# Varying a minibinder against ribosomal protein bL17

The binder covered a largely helical surface of bacterial large ribosomal subunit protein bL17, where small nonpolar patches lie among acidic and basic side chains, and reached onto the adjoining strands.

Target sequence: MPARPRKGRRFGGSSGHQKLMMANLVASLIAAEGITTTEAKAKAMRPIAEKMITKARRGGVHNHRQVVRFLGDREMASKLFDDIGPRYVDRPGGYTRIVKLGPRHGDNAPMARIELV

Starting binder, a helical design of 80 residues: DELERLYRSVERLDRAVRRLRGHMSPRTYERLIRFLREFRRLARRRARQGDYGADDDEMFIIEDQVAGYVDYIRRRIAAQ

All structures and binding effects here were computed, and none was measured experimentally. Each variant was made from, and compared with, the best design so far, called the reference.

## 1. Positions 27, 28, 69 and 72

Valine in place of Arg27, serine in place of Thr28, tryptophan in place of Tyr69 and lysine in place of Tyr72 were predicted to diminish binding greatly. On binder helix 3, Tyr69 had rested against target Ala31, Asp73, Glu75 and Met76, and Tyr72 against target Lys79. The variant could not be placed confidently, and no single change could be blamed.

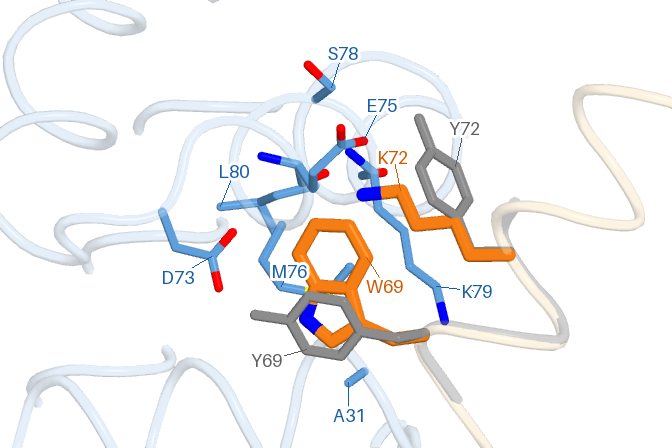
Tryptophan in place of Tyr69 and lysine in place of Tyr72, overlaid on the reference pose, with old side chains gray, new ones orange and target residues, including Met76 and Lys79, blue. Throughout, dashed lines are the polar contacts of just the one model drawn; the text counts only contacts that most of the models share.

## 2. Positions 53, 69 and 72

Threonine in place of Gly53, serine in place of Tyr69 and asparagine in place of Tyr72 sharply diminished predicted binding. No reliable pose emerged. Small polar side chains may have been unable to replace both tyrosines' packing and their hydrogen bonds to target Asp73 and the Lys79 backbone.

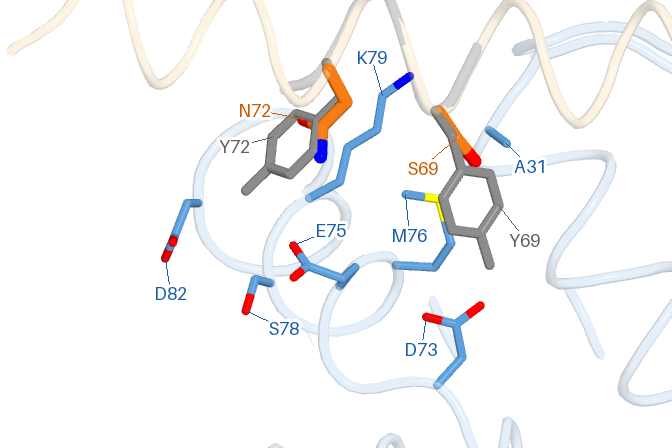
Serine in place of Tyr69 and asparagine in place of Tyr72, overlaid on the reference pose near target Asp73 and Lys79.

## 3. Positions 28, 53 and 57

With arginine in place of Thr28, glutamine in place of Gly53 and tryptophan in place of Asp57, binding was predicted to diminish greatly. Binder Asp57 had formed a salt bridge with target Arg104, which tryptophan cannot do. That loss may have contributed, though the new contacts were unresolved.

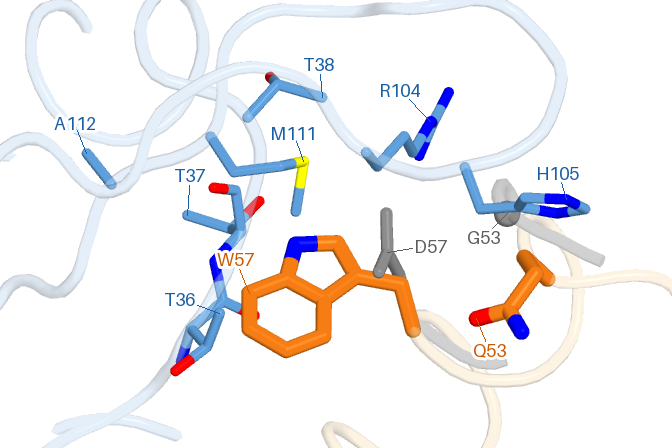
Tryptophan in place of Asp57 and glutamine in place of Gly53, overlaid on the reference pose near target Arg104 and Met111.

## 4. Position 69

Phenylalanine in place of Tyr69 was predicted to diminish binding, and the pose became uncertain. Only the hydroxyl was removed, suggesting that a ring here depended on hydrogen bonding to target Asp73.

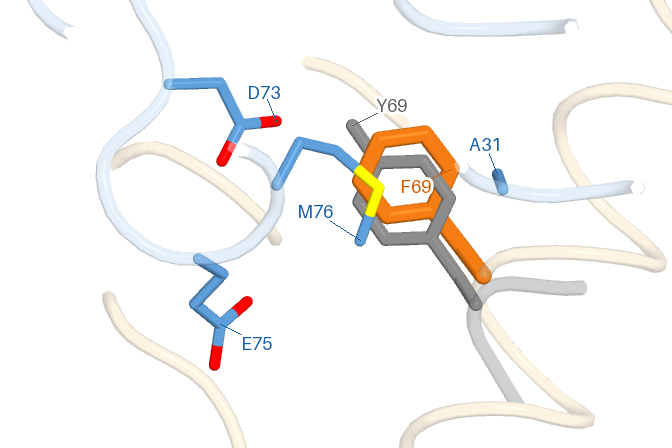
Phenylalanine in place of Tyr69, with target Ala31, Asp73, Glu75 and Met76.

## 5. Position 65

Glutamate in place of Gln65 left predicted binding about the same. Similar in shape and both able to accept hydrogen bonds, the two side chains each packed against and bonded to target Ser28. The reference kept glutamine.

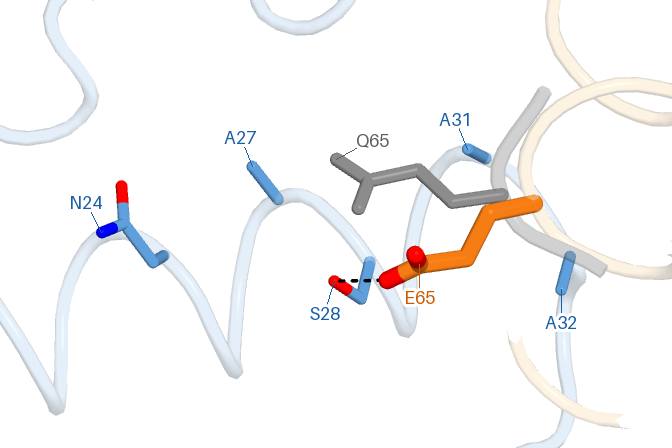
Glutamate in place of Gln65, with target Asn24 and Ser28.

## 6. Positions 25, 53 and 69

Alanine in place of Ser25, serine in place of Gly53 and arginine in place of Tyr69 were predicted to diminish binding. Of the old residues, only tyrosine had made substantial contact. Arginine could in principle pair with target Asp73 or Glu75, but no dependable pose supported this.

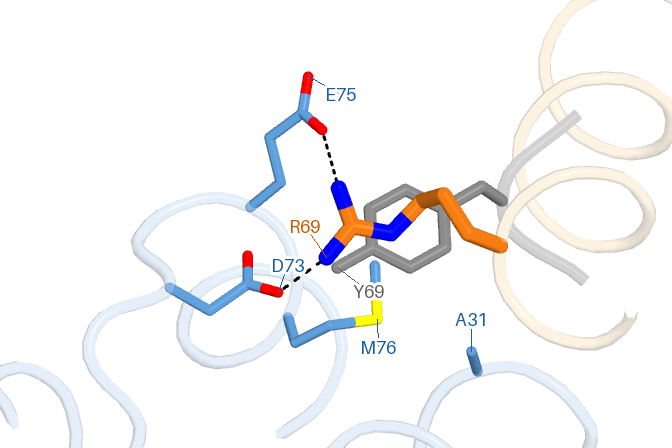
Arginine in place of Tyr69, with target Asp73, Glu75 and Met76.

## 7. Positions 28, 54, 57 and 65

This variant carried isoleucine in place of Thr28, glutamate in place of Ala54, valine in place of Asp57 and lysine in place of Gln65. Predicted binding diminished, and the binder's placement was unclear. Losing the salt bridge from binder Asp57 to target Arg104, or disturbing the hydrogen bond to target Ser28, could account for it.

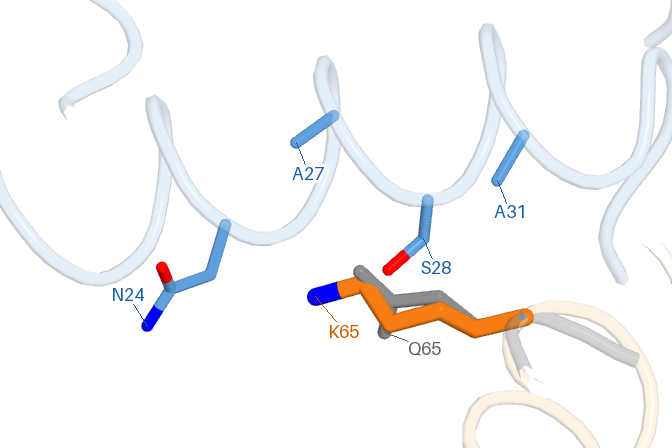
Lysine in place of Gln65, with target Asn24 and Ser28.

## 8. Positions 57, 61 and 68

Tyrosine in place of Asp57, glutamine in place of Ile61 and leucine in place of Gly68 were predicted to diminish binding severely. The acid facing target Arg104 was gone, and leucine may have crowded target Ala31, which glycine had only grazed. No trustworthy pose was available to check this.

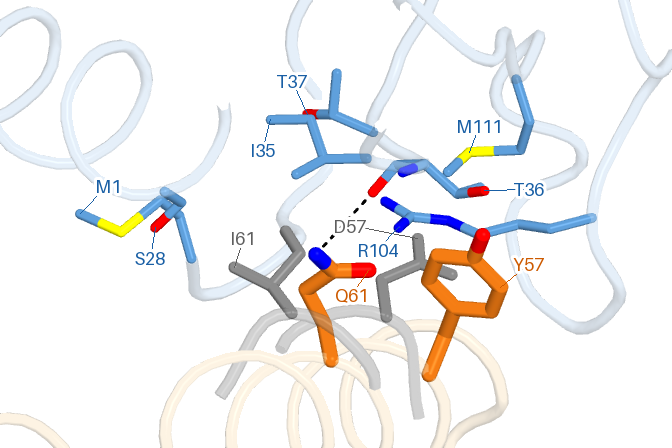
Tyrosine in place of Asp57 and glutamine in place of Ile61, with target Thr36 and Arg104.

## 9. Position 75

Lysine in place of Arg75 made little difference to predicted binding and was not kept. Arginine had paired with target Asp83 but also lay near the positive target Lys79 and Arg87. Lysine made no lasting contact, so lost attraction and relieved repulsion may have balanced. Binder Tyr72 gained packing against target Met76.

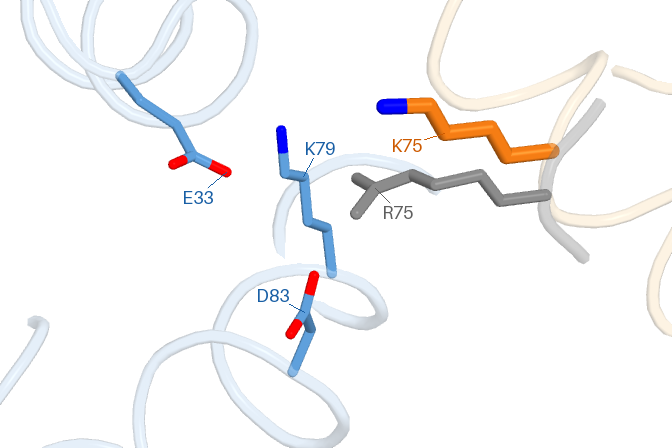
Lysine in place of Arg75, with target Lys79 and Asp83.

## 10. Positions 27, 35 and 69

Together, aspartate in place of Arg27, arginine in place of Phe35 and threonine in place of Tyr69 were predicted to boost binding greatly. This variant became the reference.

On binder helix 2, Asp27 only brushed target Gly72, as arginine had, while Arg35 reached target Asn24 from a position previously without steady contact. Binder Thr69 retained only the packing against target Met76. In the binder's loop, Met24 now lay against target Glu75, and Ser25 packed against target Arg74 and hydrogen-bonded to Glu75. A smaller residue at 69 may have let this region settle closer, but no change was tested alone.

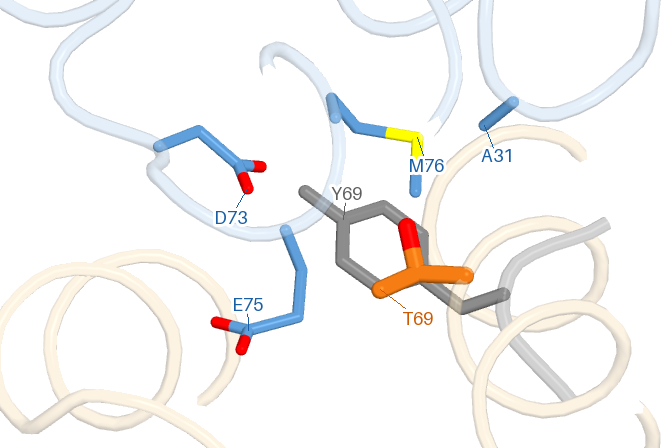
Threonine in place of Tyr69, with target Ala31, Asp73, Glu75 and Met76.

## 11. Positions 28, 57 and 65

Tyrosine in place of Thr28, with histidine in place of both Asp57 and Gln65, greatly diminished predicted binding. In the reference, binder Thr28 hydrogen-bonded to target Asp73, Glu75 and the backbone of Arg74 and Glu75, a setting probably too tight for a ring. The partners of target Arg104 and Ser28 changed too, and no reliable pose remained.

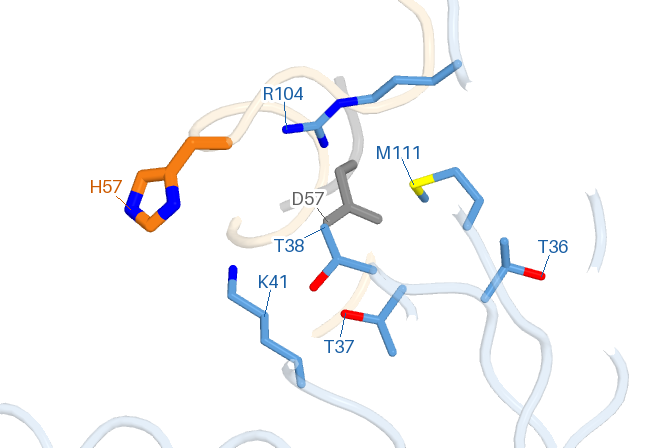
Histidine in place of Asp57, overlaid on the reference pose near target Arg104 and Met111.

## 12. Positions 31, 65, 72 and 75

Isoleucine in place of Arg31, threonine in place of Gln65, isoleucine in place of Tyr72 and lysine in place of Arg75 were predicted to diminish binding sharply. Binder Arg31 had donated hydrogen bonds to target Asn24 and the Leu71 backbone, and binder Tyr72 had covered target Glu75, Met76, Ser78 and Lys79. Isoleucine probably filled neither role, though the new interface was undetermined.

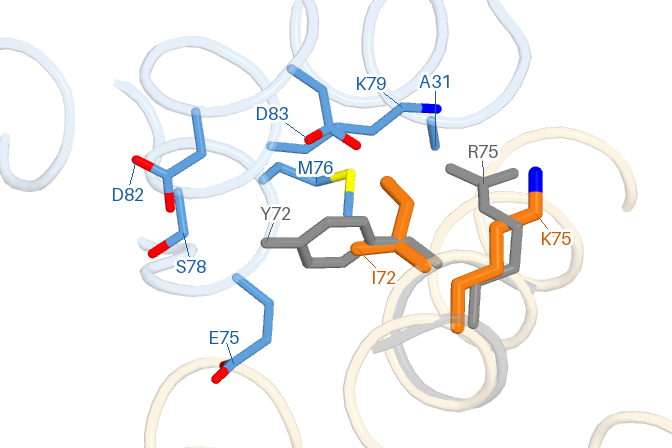
Isoleucine in place of Tyr72 and lysine in place of Arg75, overlaid on the reference pose near target Lys79 and Asp83.

## 13. Positions 26, 43, 53 and 65

With glutamate in place of Pro26, leucine in place of both Ala43 and Gly53, and phenylalanine in place of Gln65, predicted binding diminished greatly. The binder adopted a different pose, with its Phe65 against target Gly93 and the other new residues making no stable contact. Phenylalanine's inability to hydrogen-bond to target Ser28 may have encouraged the move.

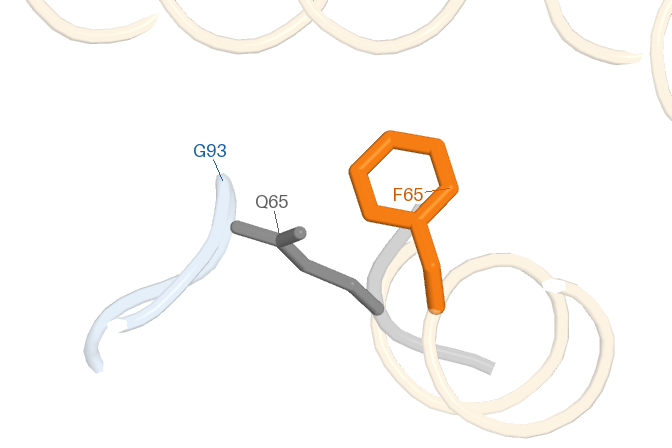
Phenylalanine in place of Gln65 near target Gly93, with the old binder overlaid on the new pose.

## 14. Position 72

Phenylalanine in place of Tyr72 was predicted to diminish binding severely, leaving no convincing pose. The hydroxyl therefore seemed important, although the reference showed this tyrosine only packing against the target, so its contacts did not explain the loss.

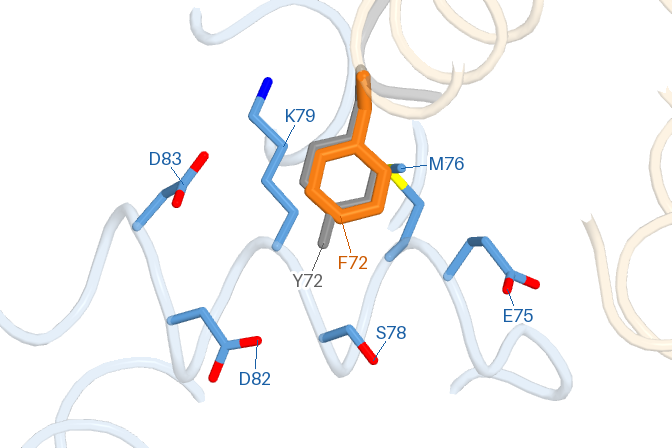
Phenylalanine in place of Tyr72, overlaid on the reference pose near target Glu75, Ser78 and Lys79.

## 15. Positions 53, 61 and 72

Tyrosine in place of Gly53, threonine in place of Ile61 and glutamine in place of Tyr72 strongly diminished predicted binding. Binder Gly53 and Ile61 had made only glancing contact, making the lost ring at 72 a plausible cause. The variant's own contacts could not be assigned.

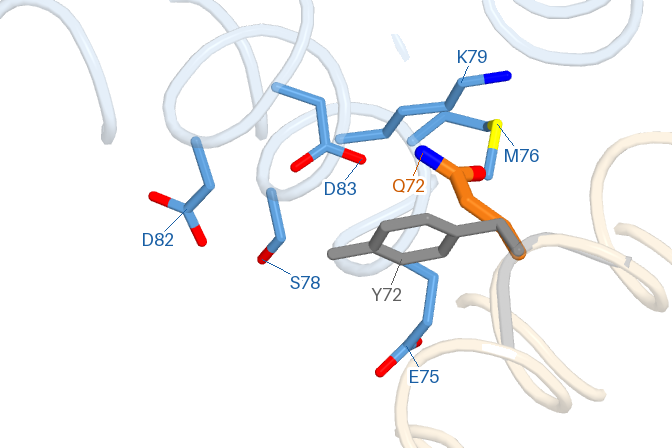
Glutamine in place of Tyr72, overlaid on the reference pose near target Met76 and Lys79.

## 16. Positions 27, 54 and 73

Histidine in place of Asp27, glutamine in place of Ala54 and lysine in place of Ile73 were predicted to diminish binding greatly. Binder position 27 still skimmed target Gly72, and position 54 shifted its light contact from target Arg104 to Lys41. Binder Lys73 kept isoleucine's packing against target Glu75 and added a salt bridge. However, binder Ser25 lost its hold on target Arg74 and Glu75, which may have outweighed the new charge pair.

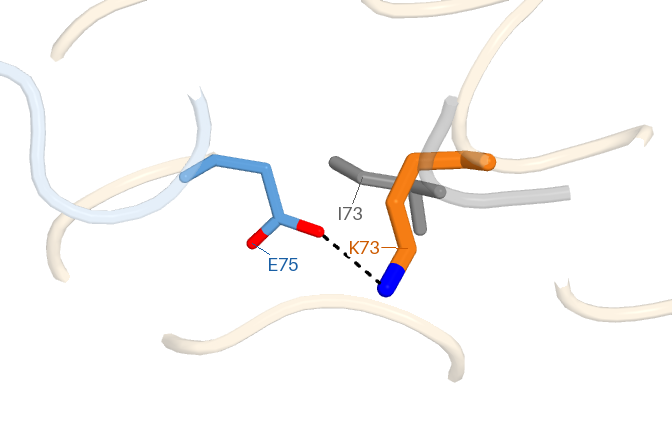
Lysine in place of Ile73, with target Glu75.

## 17. Position 71

Arginine in place of Asp71 was predicted to boost binding and was carried forward. Aspartate had made no persistent contact, and arginine merely grazed target Ala31 and Ala32. Binder Ile61 and Asp64 gained packing against target Leu25 and Ile35, respectively, while binder Arg31 stopped packing against target Asp73. The benefit may thus have been indirect, through the seating of helix 3.

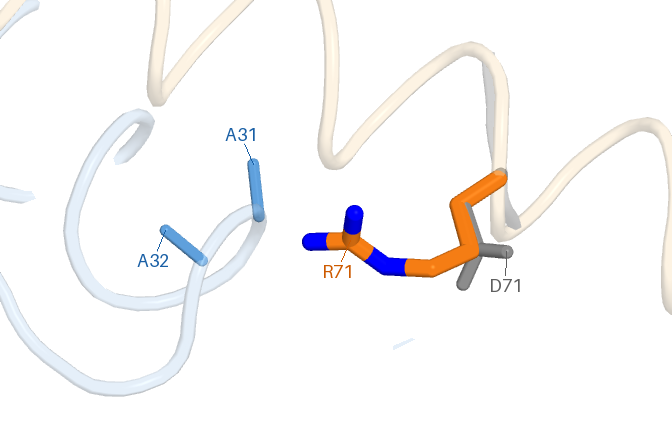
Arginine in place of Asp71, with target Ala31 and Ala32.

## 18. Position 72

With aspartate in place of Tyr72, binding was predicted to diminish sharply, and the pose was uncertain. A short acid presumably could not reproduce the ring's broad packing, even with the positive target Lys79 nearby.

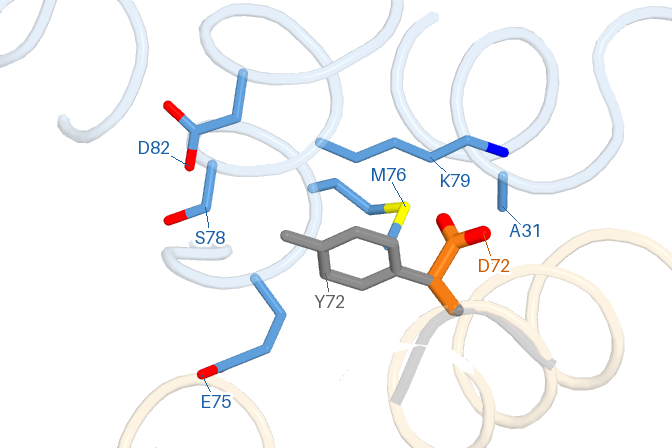
Aspartate in place of Tyr72, overlaid on the reference pose near target Glu75, Met76 and Lys79.

## 19. Positions 54, 65, 72 and 76

Aspartate in place of Ala54, glutamate in place of Gln65, tryptophan in place of Tyr72 and lysine in place of Arg76 were predicted to boost binding, and all were kept.

Binder Asp54 turned a faint contact with target Arg104 into a salt bridge. Binder Trp72 preserved tyrosine's packing, extended it to target Asp83 and hydrogen-bonded to the target Glu75 backbone. Binder Glu65 and Lys76 maintained the links to target Ser28 and Glu75, respectively.

Elsewhere, binder Asp27 engaged target Gly72, Asp73 and the Arg74 backbone. Binder Ser25 and Thr28 each gave up a hydrogen bond to target Glu75, as did binder Arg31 to the target Leu71 backbone. The new acid and larger ring were plausible contributors, but neither was isolated.

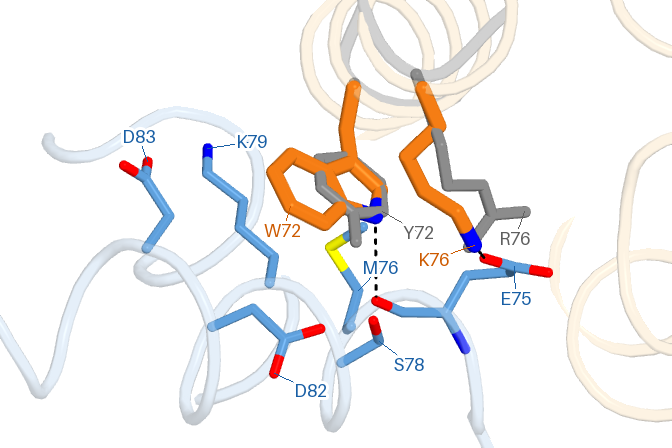
Tryptophan in place of Tyr72 and lysine in place of Arg76, with target Glu75, Met76, Lys79 and Asp83.

## What the predictions favor

Variant 19 was the best overall, with a confidently modelled interface and far better predicted binding than the start. It combined the changes from variants 10, 17 and 19.

Final sequence: DELERLYRSVERLDRAVRRLRGHMSPDTYERLIRRLREFRRLARRRARQGDYGDDDDEMFIIEDEVAGTVRWIRRKIAAQ

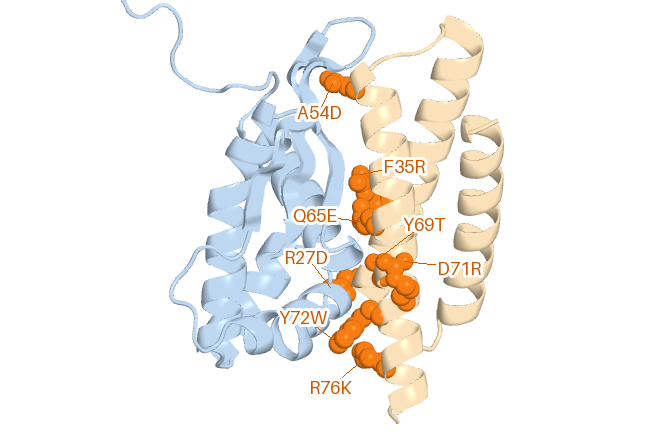
The whole final complex, with the target pale blue, the binder pale orange and side chains that differ from the start as orange spheres.

The predictions favored a large aromatic side chain capable of hydrogen bonding, tryptophan or tyrosine, at binder position 72, lying across target Glu75, Met76, Ser78 and Lys79. Nearby, the best design placed a compact threonine at 69 against target Met76 and a basic residue at 76 opposite target Glu75. The binder's small polar Ser25, Asp27 and Thr28 held the target stretch from Gly72 to Glu75, while its long Arg31 and Arg35 reached target Asn24.

Along the rest of helix 3, the predictions favored glutamine or glutamate at 65 for target Ser28, acids at 54 and 57 for target Arg104, and arginine over aspartate at 71. Many of these preferences rested on grouped changes.

The clearest things to avoid were phenylalanine at 69 and phenylalanine or aspartate at 72, each of which diminished predicted binding alone. Every variant that replaced binder Thr28 or Asp57 also fared worse, as did one that gained a salt bridge while losing the contacts of binder Ser25.